User: The target is serine/threonine-protein kinase 25 from Myxobolidae, possibly a single domain: MGPIAETCCQTLIRDCLRGLNYLHMNMKIHRDIKCANILLSDIGDVKLADFGVAGHLTATCNKRSTFVGTPYWMAPEVIKEEEYGTNVDIWSLGISAIEMVDTEPPHYDKHPMQSLLLIAKNNPPAPKNTKISDAFKEFIALCLTKDPAEVFHA

The starting minibinder is: LRRLREEEEERSRRILRELRESLEELKGDDPEELFRFLMIMLRYLIRSDIDEIDDALARIIFEFFMDTRDRFSDRDREEILDLFRRYRRKRQ

In silico complex, binder last:
């Protein structure tokens, strides 16, 4: 299956962000965002699948530290078992956007263990596809930032 | 079927070689980073689904630990050894 056209990617991402916003406003983190868990309906709507690994936040505990998710899409703070919040889903969405345009997430040619090391050690990845717009590249970069002031909200 | 088996064996050898190369590069990192990466790898082996390559991965990681163990505190060495023992129990 080849790369997804940028306009289709934008539609899929917009619908995913709506679903993530709903989850996050209800104090939930998905924790396993990836293209395989994104569902398409016949009318083009996108729905998030696989709530089996979802975590809950409370008013007094708004962070988690559990190691969950699929390696290639995991945020560095999840891998390191640091405290994390809803922004880990935004990281995984950024990786999914790369997957849409490159056909695979970063480091997919590596064993999952090695990908965890690379994600934890390296600077955030960028898409390899050179045909995508600068705006789309910037969106991906924002998803893959740890700066709270720059976090792209769901 | 023989061609598919040979391709799987070649992929496994590549995975193991690439891990050894990555670990050799990690030897240049400070002990705190080395400890963190060992913990990441061992936690992966403990928590992921069992795979046939896991014992070979664990052996490479153990050799790396033994080569670098003098750089760790007693406490950190014991934490690493505890994860190796948990992995061994998982395989049984």
């Amino acid at each position: 299956m080849g790369p997804i056209a940028e306009t289709c990617c934008q539609t899929l991402i917009r619908d995913c962000l709506r679903g993530l916003n709903y989850l996050h406003m209800n104090m939930k983190i998905h924790r396993d965002i990836k293209c395989a868990n994104i569902l398409l309906s016949d009318i083009g709507d996108v729905k998030l699948a696989d709530f089996g690994v979802a975590g809950h936040l409370t008013a007094t505990c708004n962070k988690r530290s559990t190691f969950v998710g699929t390696p290639y899409w995991m945020a560095p703070e999840v891998i390191k078992e640091e405290e994390y919040g809803t922004n880990v889903d935004i990281w995984s969405l950024g990786i999914s956007a790369i997957e849409m345009v490159d056909t695979e997430p970063p480091h997919y040619d590596k064993h999952p263990m090695q990908s965890l090391l690379l994600i934890a050690k390296n600077n955030p990845p960028a898409p390899k596809n050179t045909k995508i717009s600068d705006a789309f590249k910037e969106f991906i970069a924002l998803c893959l930032t740890k700066d709270p002031a720059e976090v792209f909200h769901a | 079927l023989r061609r598919l088996r040979e391709e799987e064996e070649e992929r496994s050898r590549r995975i193991l070689r690439e891990l050894r190369e990555s670990l050799e590069e990690l030897k240049g990192d400070d002990p705190e980073e080395l400890f963190r990466f060992l913990m990441i790898m061992l936690r992966y082996l403990i928590r992921s689904d069992i795979d046939e390559i896991d014992d070979a991965l664990a052996r490479i990681i153990f050799e790396f630990f033994m080569d670098t163990r003098d750089r760790f505190s007693d406490r950190d060495r014991e934490e690493i050894l505890d994860l190796f023992r948990r992995y061994r129990r998982k395989r049984q």

Where do they meet?

Advisor: The target offers a hydrophobic patch of Ile79, Met113, Leu116 and Leu117, bordered by Phe67, His111 and charged residues such as Lys80, Glu81 and Lys121. The binder's second helix lies across it, flanked by the first and third. All structures and effects here are computed, and none is confirmed by experiment.

User: What do methionine in place of the binder's Arg36 and asparagine in place of Ile40 do?

Advisor: They come out behind in the prediction. Met36 loses a salt bridge to the target's Glu82. Asn40 hydrogen-bonds to the target's Ile79 backbone but gives up packing against Ile79 and Leu116, probably a poor trade on a greasy surface.

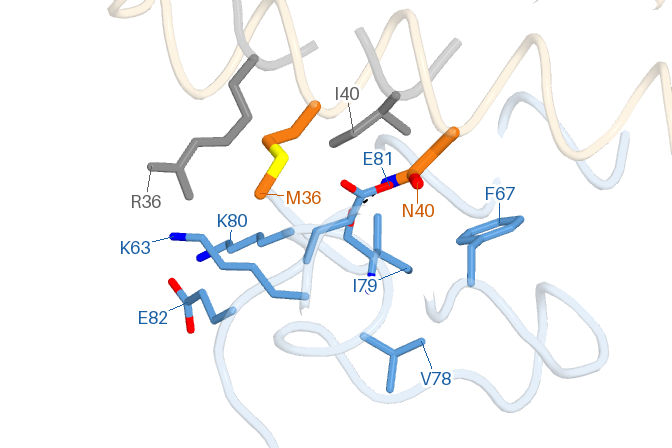
Asn40 and Met36 near the target's Ile79, Lys80 and Glu82, with old side chains gray, new ones orange and target residues blue. Dashes in these pictures mark polar contacts in a single prediction; the text counts only contacts that most of the models share.

User: And lysine in place of Ile15, with histidine in place of Leu19?

Advisor: Predicted affinity decreases sharply, and no reliable binding arrangement emerges. The original first-helix residues rest on the target's His111 and Met113, which plausibly prefer nonpolar neighbors.

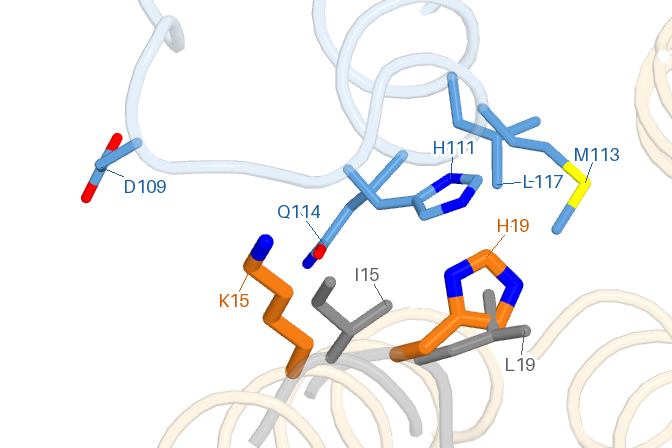
Lys15 and His19 with the target's His111 and Met113.

User: Aspartate in place of Glu18, with proline in place of Arg36?

Advisor: This step is predicted to be harmless, without improving on the baseline. The shorter Asp18 loses a salt bridge to the target's Lys110, and Pro36 makes no consistent contact. The original salt bridges at both positions therefore look dispensable.

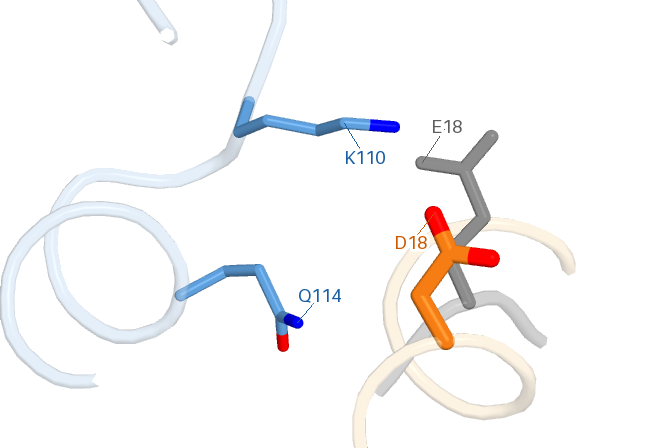
Asp18 with the target's Lys110 and Gln114.

User: Phenylalanine in place of Ile40, with aspartate in place of Leu45?

Advisor: The pair is predicted to destabilize the complex severely, leaving its geometry uncertain. A ring may crowd the target's Ile79 and Leu116, while aspartate brings charge where leucine meets the target's Met113. Either could be responsible.

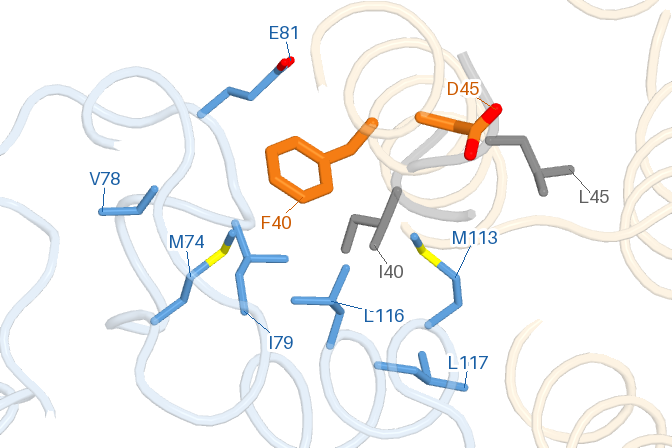
Phe40 and Asp45 with the target's Ile79, Met113 and Leu116.

User: What about valine in place of Ile40 and isoleucine in place of Leu57?

Advisor: Predicted affinity decreases. The smaller Val40 keeps the target's Ile79 but no longer reaches Leu116, and the third helix's Ile57 touches the target's His111 instead of Met113. Shape seems to matter here as well as hydrophobicity.

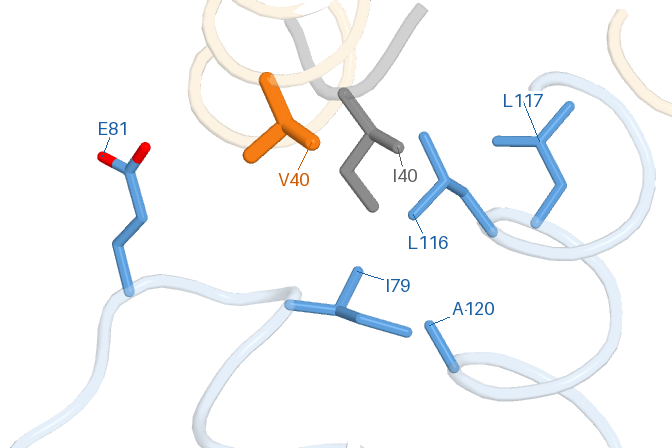
Val40 with the target's Ile79, Glu81 and Leu116.

User: Isoleucine in place of Arg43, with phenylalanine in place of Leu45?

Advisor: They come out far behind in the prediction, with no dependable placement on the target. Isoleucine cannot keep arginine's salt bridge to the target's Glu81, and phenylalanine may be too bulky beside Met113.

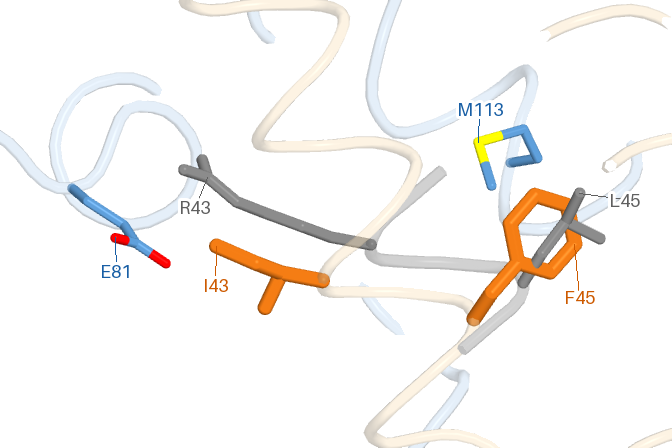
Ile43 and Phe45 with the target's Glu81 and Met113.

User: Asparagine in place of Ser22, with glutamate in place of Ile61?

Advisor: This is predicted to be harmful. Asn22 loses serine's hydrogen bond to the target's Gln114. Glu61 still touches the target's Met113, but a charge probably suits that nonpolar side chain poorly.

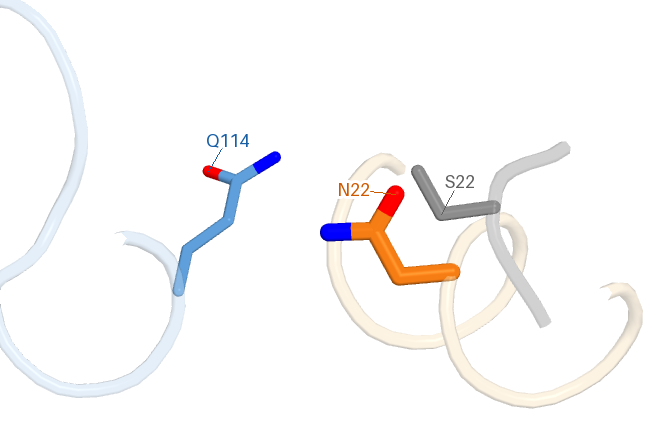
Asn22 with the target's Gln114.

User: Glutamate in place of both Asp29 and Arg36?

Advisor: Predicted affinity increases, and this becomes the baseline. Position 29, in a loop, only grazes the target's Lys121 before and after. Glu36 removes a like-charge pairing with the target's Lys80 but creates one with Glu82. Relief near Lys80 may help, though losing that pairing brings no gain in the methionine or proline steps, so the cause is unsettled.

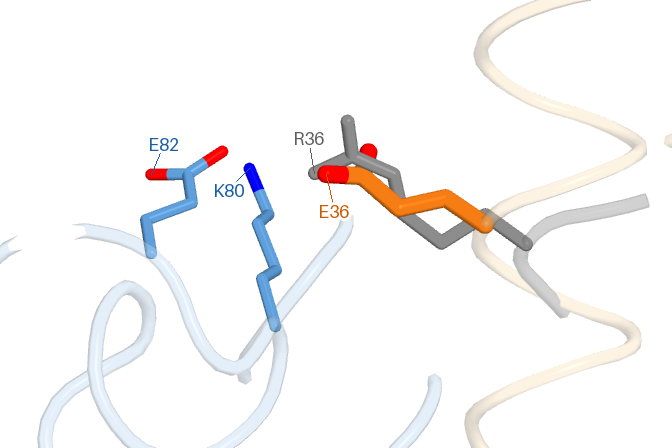
Glu36 with the target's Lys80 and Glu82.

User: From there, asparagine in place of Arg43 and valine in place of Ile61?

Advisor: Predicted affinity holds about level, and neither mutation is kept. Asn43 gives up the salt bridge to the target's Glu81, while Val61 still rests against Met113. That bridge appears optional, which casts suspicion on Phe45 in the earlier pairing with Ile43.

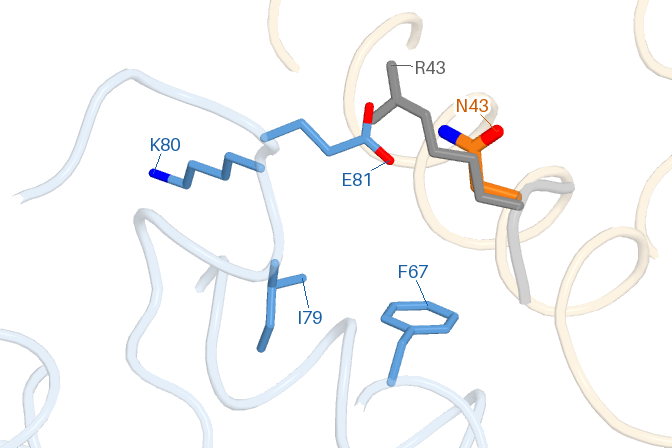
Asn43 with the target's Phe67 and Glu81.

User: Tryptophan in place of both Phe37 and Ile40?

Advisor: The step is predicted to be very harmful, and the binder finds no convincing position. In the baseline, Phe37 lies on the target's Leu117 and Lys121, and Ile40 on Ile79, Leu116 and Leu117. Two tryptophans probably overfill this space.

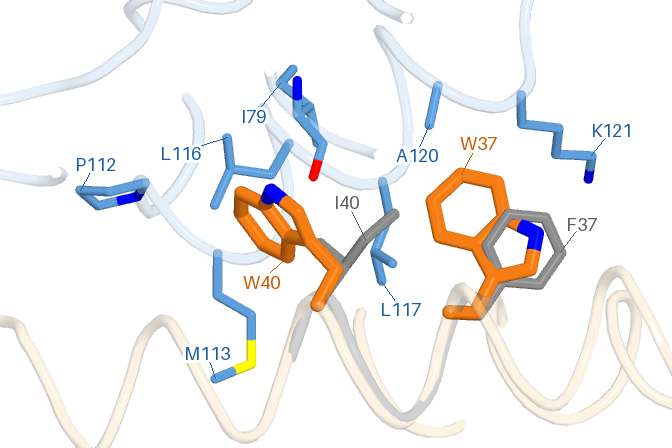
Trp37 and Trp40, laid onto the earlier design's pose, with the target's Ile79, Leu116, Leu117 and Lys121.

User: Phenylalanine in place of Leu26?

Advisor: It comes out about even in the prediction, so leucine stays. The ring keeps the target's Lys121 and adds Leu117, but the binder's Leu19 slips off the target's Met113. Gain and loss may cancel.

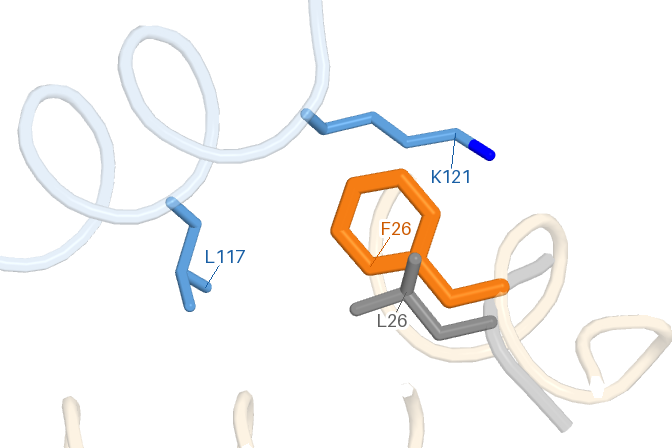
Phe26 with the target's Leu117 and Lys121.

User: Valine in place of Ile61, with arginine in place of Phe62?

Advisor: Together they are predicted to stabilize the complex, and both join the baseline. Val61 retains the contact with the target's Met113, and position 62 has no lasting target contact before or after, so the contacts do not explain the gain. Val61 brings none alongside Asn43, which hints at Arg62 without proving it.

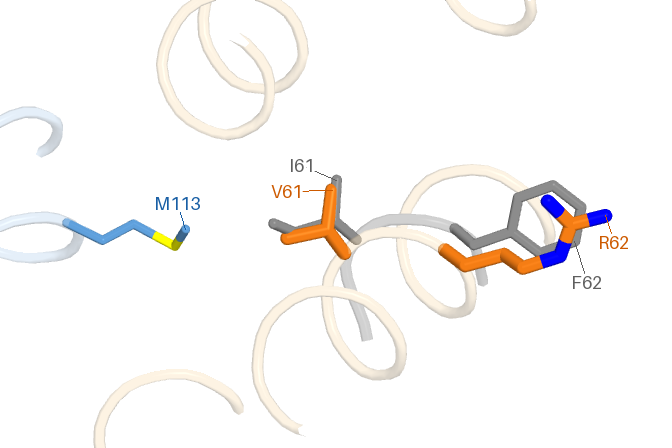
Val61 and Arg62 with the target's Met113.

User: Proline in place of Arg47, with alanine in place of Leu57?

Advisor: This design comes out behind in the prediction. Pro47 keeps the target's Phe67, loses a salt bridge to Glu81 and may distort the helix. Ala57 moves from the target's Met113 to His111. The binder's Leu19 also leaves Met113, and its Ile40 and Met41 leave the target's Leu117, suggesting a looser hydrophobic center.

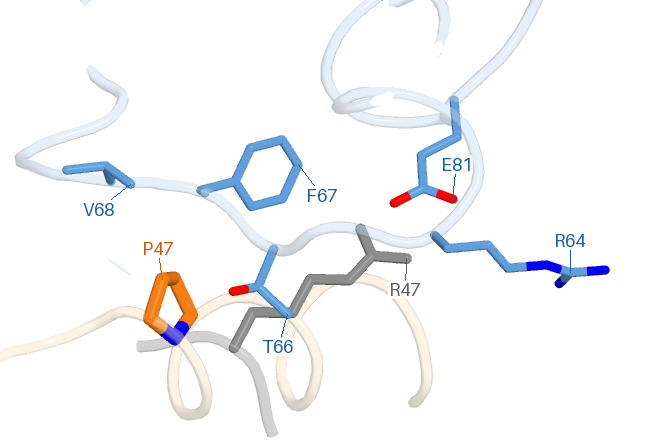
Pro47 with the target's Phe67 and Glu81.

User: Aspartate in place of Ser12?

Advisor: Predicted affinity is essentially unchanged, and serine stays. Neither side chain holds a contact with the target, which probably explains the indifference.

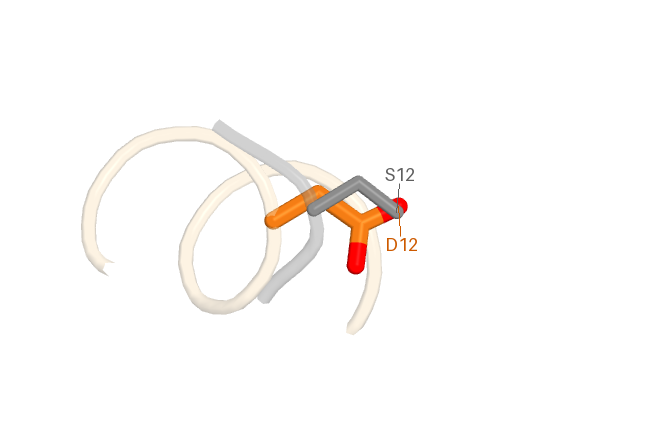
Asp12, with no target residue close enough to draw.

User: Tyrosine in place of Arg47?

Advisor: It is predicted to be helpful and is carried forward. Tyr47 gives up the salt bridge to the target's Glu81 but stays against Phe67, a natural partner for an aromatic ring. The binder's Arg43 now also touches Phe67 and hydrogen-bonds to the target's Ile79 backbone. These gains apparently outweigh both the lost bridge and that of the binder's Glu18 to the target's Lys110.

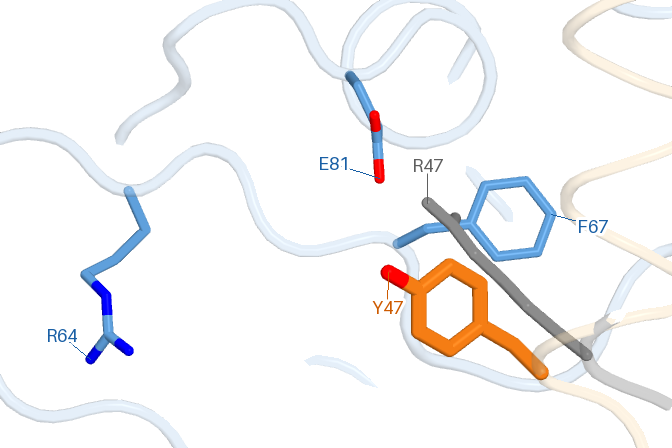
Tyr47 with the target's Arg64, Phe67 and Glu81.

User: Which design is best overall?

Advisor: The one carrying Glu29, Glu36, Tyr47, Val61 and Arg62, which comes out far ahead of the start in the prediction, with a confidently modelled interface: LRRLREEEEERSRRILRELRESLEELKGEDPEELFEFLMIMLRYLIYSDIDEIDDALARIVREFFMDTRDRFSDRDREEILDLFRRYRRKRQ

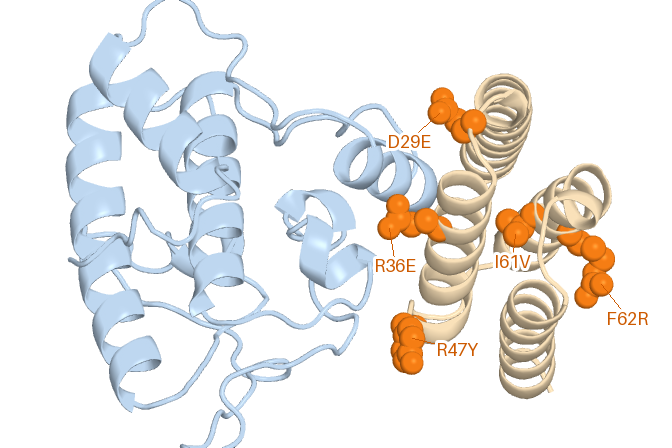
The final complex, with the target pale blue, the binder pale orange and side chains that differ from the start as orange spheres.

User: What does this target want from a binder?

Advisor: The predictions favor a closely fitted hydrophobic center. The binder's Leu19, Met41, Tyr44, Leu45, Leu57 and Val61 surround the target's Met113. Its Ile40 spans the target's Ile79, Leu116 and Leu117, with Phe37 also covering Leu117, and its Ile15 meets the target's His111.

At the rim, they favor tyrosine at binder position 47 against the target's Phe67 and, less certainly, glutamate at 36 beside Lys80. Arg43 makes several contacts, though individual salt bridges seem expendable. Position 26 accepts leucine or phenylalanine.

They disfavor polar or charged side chains at binder positions 15, 19, 40, 45 and 61, added bulk at 37, 40 and 45, and shrinking or reshaping 40 and 57. These warnings all come from paired mutations, so each position's share remains uncertain.